Mutating an antibody Fv against a cupin domain protein

The target was the cupin type-2 domain-containing protein from the Microgenomates group: MNHKENIDTLPTEQIHDGTAFVKRLVRVGKKNGRLQTFNYAWIKKGGQLESHAHPDGIEYYYFLSGSGKMLLDKDWLDVNSGDFVIVPPKTTHSLKNPHNEDLKFLTIRTLLT

Starting Fv, with heavy chain (HC) and light chain (LC) each numbered sequentially: VH: DVKLVESGGGLVKPGGSLKLSCAASGFTFSGYRMSWVRQTPEKRLEWVAIIGYSGSIKYYSDSVKGRFTISRDNAKNTLYLQMSSLKSEDTAMYYCTRLDRDDPFSPLIEYWGQGTSVTVSS VL: DIQMTQSPASLSASVGETVTITCRASGNVNKDLAWYQQKQGKSPQLLVYNADNLEDGVPSRFSGSGSGTQYSLKINSLQPEDFGSYYCQHDFQLPLTFGGGTKLEIK

Predicted starting complex, target first:
């Protein structure tokens, strides 16, 4: 396992409509117990991540560039470069990009202890 | 306790229609994406369709696009597959499947139902 | 589309032996690779996900490995209940595609 990689060398995966993309920085490691994923992702104009919730974990978002709208439970938030969002367990969330610039962000998902 | 029970299979003539149902229990149905996968008489497995959590986002394999419609009723915990313009190539065991909840980018099939048989023959 | 080439198509082995089934993808699937077991007359069941993670309840004699385009399922110390068919499947992108299957028969 390399201790340093550049995202340009990593495969791009996409959701099925072709508007949201991910590069996986850290895959789920059974032995570490808490960290589930660490991802670099982006959403093109008009793209979205469909509304869902995680029963047993916390998800963290850090927005690198662009802007968009994020649902947390019933509240829509504007998200911009430099913002971070903490998604508690069982919290319905989704993410939309209504703007021309790609919405680029990092996500981390962890298990509860 | 995850349980997926398909029904509605049968014998149908080419060009006919059939609607499959899948009754889901043992989990919060609306919290999961769902899919249909079929197994041909030659034992090949073929993905048919995926439906998102609310039912608004749907994807189809090229072999069924325009002929099949996946849908769900979250109030009834039921997944559907409306099949029309059926062909002999659609003869298969049809499985209702539940996808992994926690990775929207990787549609892992976690659970498979019992299957319902569809035979398209003159 | 990514095609999965699975080998061998059939395999005979004795109880206690170790067997390996391989799966080659026509493009990089980045460990988004699952293995399923299908016993006679039953539906498939998930054994391995993300190339090398065992589903809960799967015996530790099963193991998955691989990366990129090449993946393997290994069964150590084969048991009578292990015979049946095995399928690989990528979940990297649509369409989802399966290997052709391996029928494992116990001598």

All structures and binding outcomes here came from a prediction model, not from measurement.

Variant 1. HC Asp103Ile/LC Phe92Leu gave a large predicted loss. In the parent, HC Asp103 in CDR-H3 formed a salt bridge with target Arg24, and LC Phe92 in CDR-L3 lay against target Glu13. Isoleucine cannot pair with arginine, and leucine lacks a flat ring, but the variant could not be docked reliably, so neither explanation was confirmed.

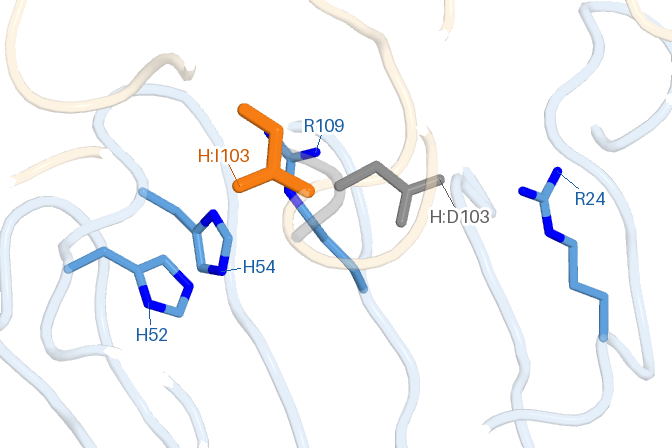
HC Asp103Ile near target Arg24, His52, His54 and Arg109, with the old side chain gray, the new one orange and target residues blue. Throughout, dashed lines are the polar contacts of just the one model drawn; the discussion ignores those that don't recur across predictions.

Variant 2. HC Tyr53Asn/HC Phe105Met came out behind in the prediction. In CDR-H2, Asn53 kept the backbone hydrogen bond to target Glu50 and added a bond to the target Ser51 backbone, but lost the ring's packing against Glu50 and His52. In CDR-H3, Met105 still touched target Ile15 and Val22 but no longer Leu49. The extra bond apparently did not repay the lost packing.

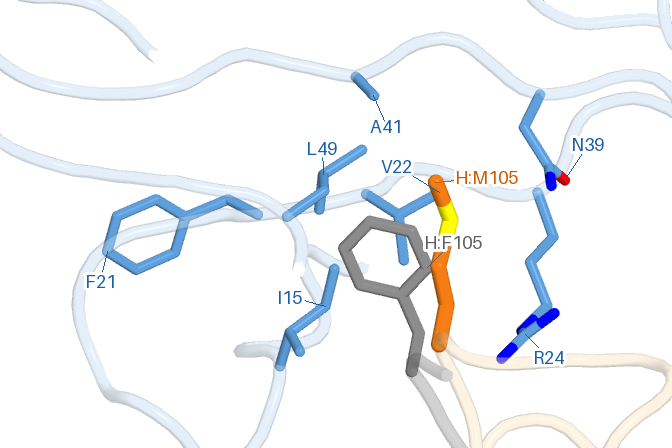
HC Phe105Met among target Ile15, Val22 and Leu49.

Variant 3. LC Asn30Thr/LC Phe92Leu was strongly disfavored by the calculation. The parent's Asn30, in CDR-L1, rested on target Pro11 and hydrogen-bonded to Glu13 and, through its own backbone, to Arg27. Both mutations thus altered neighbors of target Glu13, though no dependable model emerged to show the consequences.

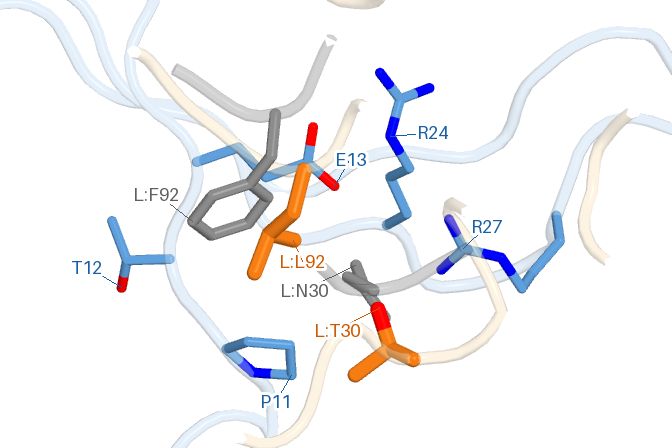
LC Asn30Thr/LC Phe92Leu beside target Pro11, Glu13 and Arg27.

Variant 4. HC Ile50Val/LC Leu54Asp left the prediction essentially level, and the parent was retained. HC Ile50 had only grazed target His16, and valine made no lasting contact. LC position 54, in CDR-L2, traded a glancing contact with target Lys30 for one with Lys31, while LC Tyr49 gained a hydrogen bond to the Lys30 backbone. Both mutated sites seemed peripheral.

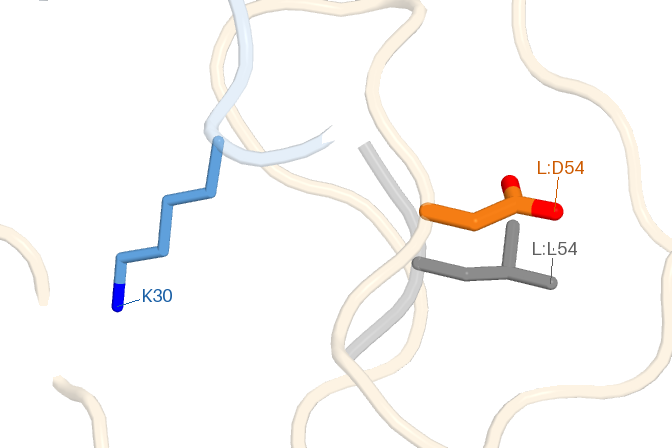
LC Leu54Asp near target Lys30.

Variant 5. HC Arg101Gly/LC Phe92Leu was predicted to destabilize the complex severely, and no trustworthy binding mode was found. Glycine removed the side chain that lay against target Pro55 and may have loosened CDR-H3. However, LC Phe92Leu had now appeared in three heavy losses, making it a suspect too.

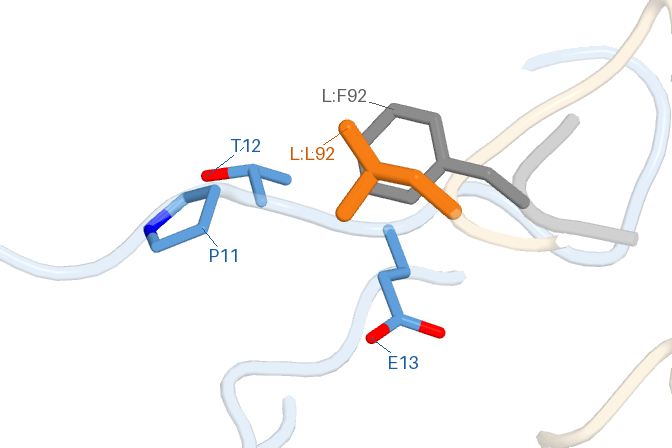
LC Phe92Leu beside target Pro11, Thr12 and Glu13.

Variant 6. LC Leu54Arg/LC Phe92Val fell far behind in the prediction, again without a credible docked structure. Arginine may have been repelled by target Lys30. Since LC position 54 had tolerated aspartate, though, losing the ring against target Glu13 seemed the likelier cause.

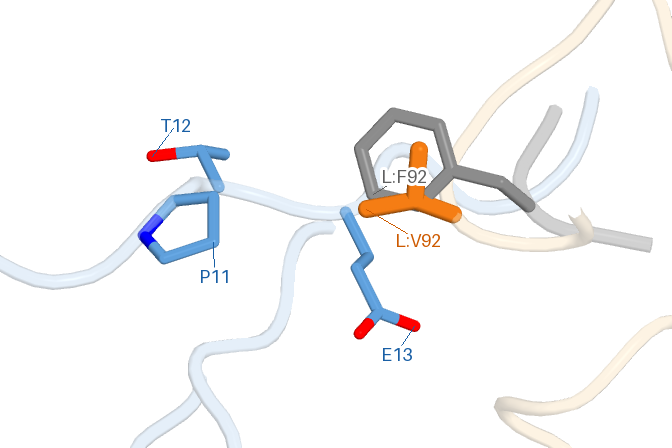
LC Phe92Val beside target Pro11, Thr12 and Glu13.

Variant 7. HC Gly31Tyr/HC Pro104Leu produced a predicted gain and became the parent. Glycine in CDR-H1 had made no stable contact, whereas tyrosine reached target Ala53 and Pro55. Leu104 kept proline's contact with target His52 and added Leu49. Nearby, HC Phe105 picked up target Gln14, and HC Ser106 hydrogen-bonded to Glu13 and Arg24. HC Ser54 lost its bond to target Glu50, and HC Tyr59 its contacts with Asp17. Added nonpolar packing plausibly outweighed those losses, though neither mutation was tested alone.

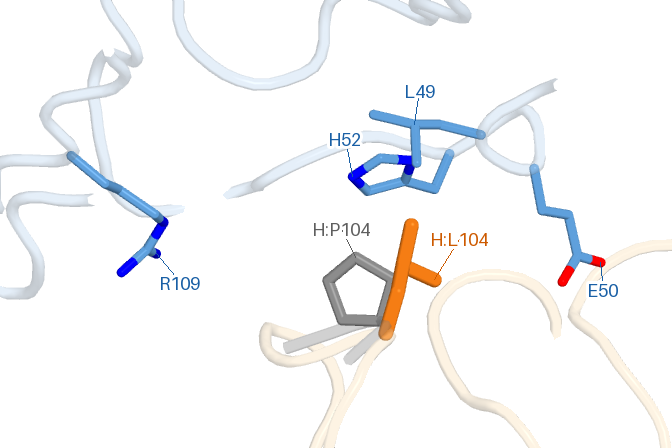
HC Pro104Leu near target Leu49 and His52.

Variant 8. HC Tyr53Asn/LC Asn30Asp was far inferior to the new parent by the score. It removed the ring lying on target Glu50 and His52, and placed a negative charge where an amide had bonded to target Glu13. Either could have hurt, but the modelled complex was too uncertain to tell.

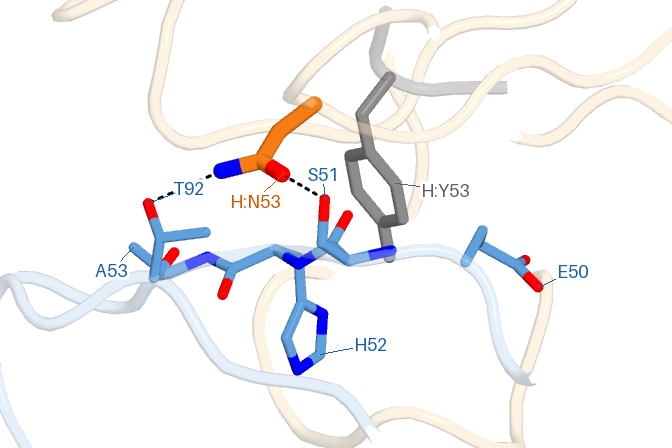
HC Tyr53Asn near target Glu50, Ser51 and His52.

Variant 9. HC Tyr31Phe/LC Asn30Ser was disfavored by the calculation. HC Phe31 covered target Ala53 and Pro55 as tyrosine had. The shorter LC Ser30 kept target Pro11 but lost the hydrogen bonds to Glu13 and Arg27, and HC Ser106 lost its bonds to Glu13 and Arg24. The thinner polar network was a likelier cause than the missing tyrosine hydroxyl.

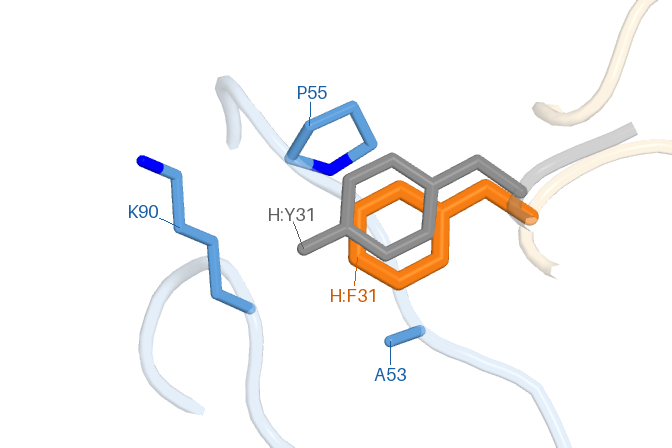
HC Tyr31Phe near target Ala53, Pro55 and Lys90.

Variant 10. HC Ser54Asp/LC Asp32Asn was predicted to stabilize the complex and was carried forward. LC Asp32, in CDR-L1, had formed a salt bridge with target Arg27 while sitting close to the like-charged Glu13. Neutral asparagine hydrogen-bonded to both. HC Asp103 gained a salt bridge to target Arg27, although HC Ser106 lost its bonds to Glu13 and Arg24. HC Asp54 replaced a faint contact with target Glu50 with a potentially repulsive one, so relief of the charge conflict at Glu13 was the more plausible, though unproven, source of the gain.

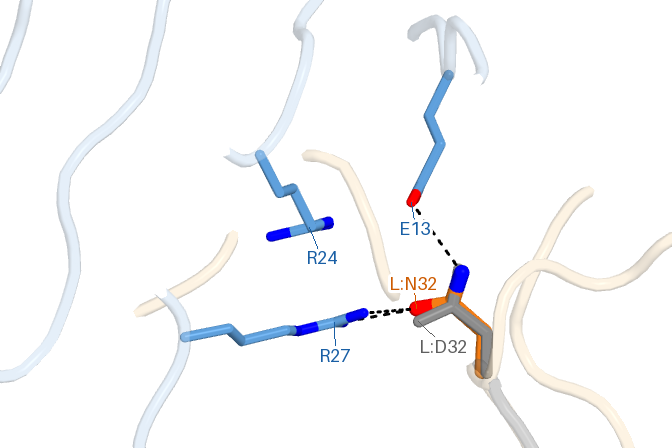
LC Asp32Asn near target Glu13, Arg24 and Arg27.

Variant 11. HC Asp102Tyr/HC Asp103Trp brought a steep predicted loss. Tyr102 kept the backbone hydrogen bond to target Arg109 and touched Gln36, but gave up the bond to His54 and the packing against His54 and Arg109. Trp103 lay against target Arg24 and Thr37 in place of salt bridges to Arg24 and Arg27. LC Asn32 gained a bond to target Arg24, yet bulky rings appeared to be poor substitutes for carboxylates in this basic patch.

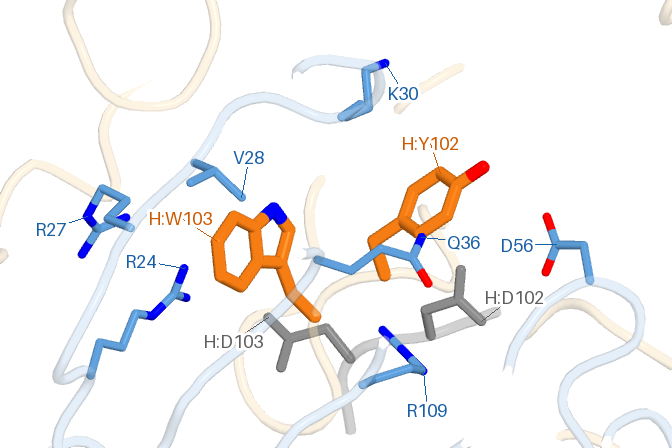
HC Asp102Tyr/HC Asp103Trp near target Arg24, Arg27, Gln36 and Arg109.

Variant 12. HC Arg101Asn/LC Asn30Asp was inferior by the score. HC Asn101 hydrogen-bonded to target His54, Arg109 and the Ala53 backbone, but lost arginine's Pro55 contact and the salt bridge it made to Asp56 in this parent. LC Asp30 swapped its bond to target Glu13 for a salt bridge with Arg27, while HC Asp103 lost its own bridge to that arginine. The two aspartates may simply have competed for one partner.

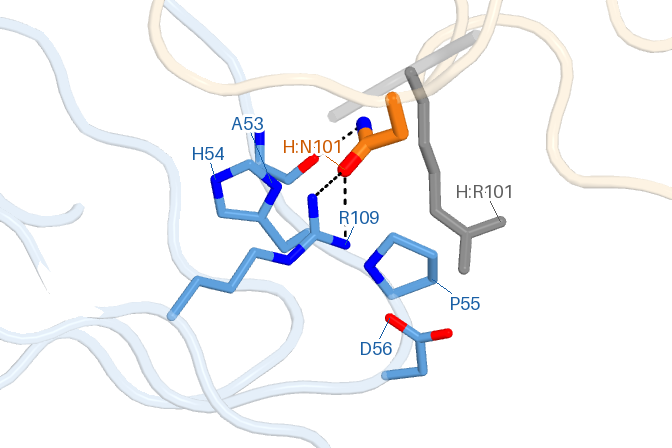
HC Arg101Asn near target Ala53, His54, Pro55, Asp56 and Arg109.

Variant 13. With HC Gly52Asp/LC Phe92Tyr, the design came out far behind in the prediction. LC Tyr92 stayed against target Glu13 and added a hydrogen bond to the Thr12 backbone. HC Asp52 brought negative charge close to target Glu50, which glycine had only brushed, and HC Tyr53 lost its backbone bond to that glutamate. Disruption of CDR-H2 looked the likelier cause, though tyrosine was not cleared.

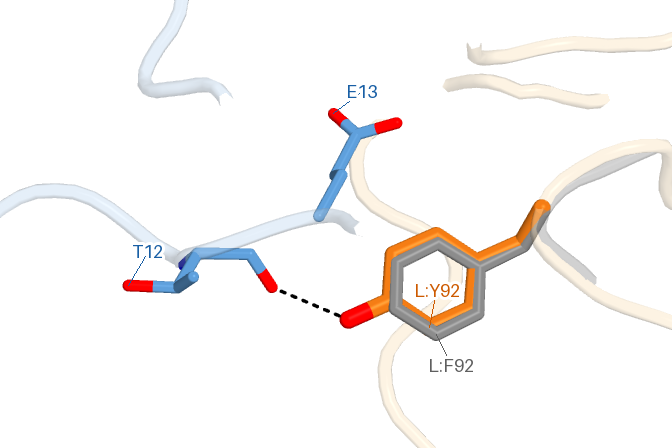
LC Phe92Tyr beside target Thr12 and Glu13.

Variant 14. HC Tyr59Ser/HC Asp103Leu led to a predicted loss. Ser59, in CDR-H2, no longer reached target His16. Leu103 abandoned the salt bridges to target Arg24 and Arg27 and settled against Leu49, Glu50 and His52. The binding orientation shifted, HC Leu104 left target His52, and HC Arg101 and HC Asp102 approached like charges on target Arg109 and Glu59, respectively. This suggested that Asp103 helped hold the loop in register.

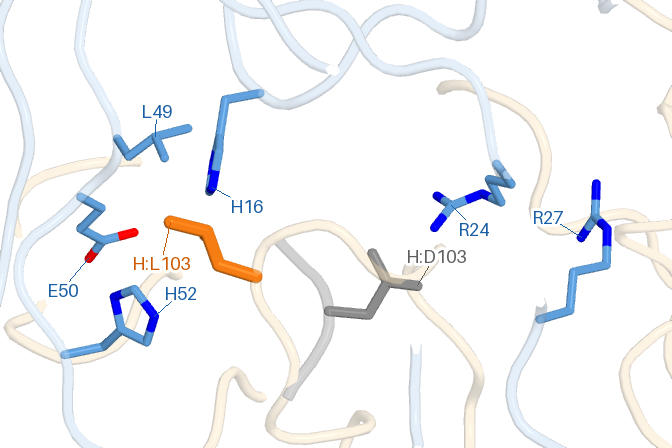
HC Asp103Leu near target Arg24, Arg27, Leu49, Glu50 and His52.

The best design was variant 10, which carried HC Gly31Tyr/HC Ser54Asp/HC Pro104Leu/LC Asp32Asn. It had a confidently modelled interface and a large predicted gain over the start.

Final sequence: VH: DVKLVESGGGLVKPGGSLKLSCAASGFTFSYYRMSWVRQTPEKRLEWVAIIGYDGSIKYYSDSVKGRFTISRDNAKNTLYLQMSSLKSEDTAMYYCTRLDRDDLFSPLIEYWGQGTSVTVSS VL: DIQMTQSPASLSASVGETVTITCRASGNVNKNLAWYQQKQGKSPQLLVYNADNLEDGVPSRFSGSGSGTQYSLKINSLQPEDFGSYYCQHDFQLPLTFGGGTKLEIK

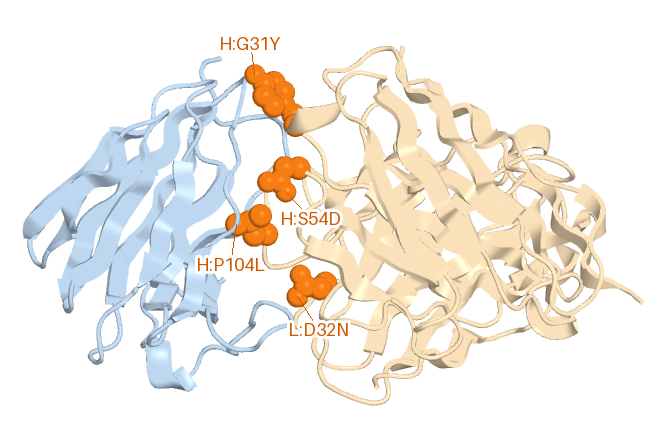
The final complex, with the target pale blue, the binder pale orange and side chains that differ from the start as orange spheres.

Mutations always came in pairs, so individual preferences remained inferences. The predictions favored nonpolar bulk at HC Leu104 and HC Phe105, over target Ile15, Val22, Leu49 and His52, and aromatic rings at HC Tyr31 on target Pro55, HC Tyr53 on Glu50 and His52, and LC Phe92 on Glu13. They favored carboxylates at HC 102 and 103, facing target His54, Arg109, Arg24 and Arg27, with HC Arg101 paired to target Asp56. Near target Glu13 and Arg27, where opposite charges met, neutral amides at LC 30 and 32 fared best. The calculation disfavored variants with hydrophobic residues at HC 103, aliphatic residues at LC 92, any tested replacement of LC Asn30, or aspartate at HC 52.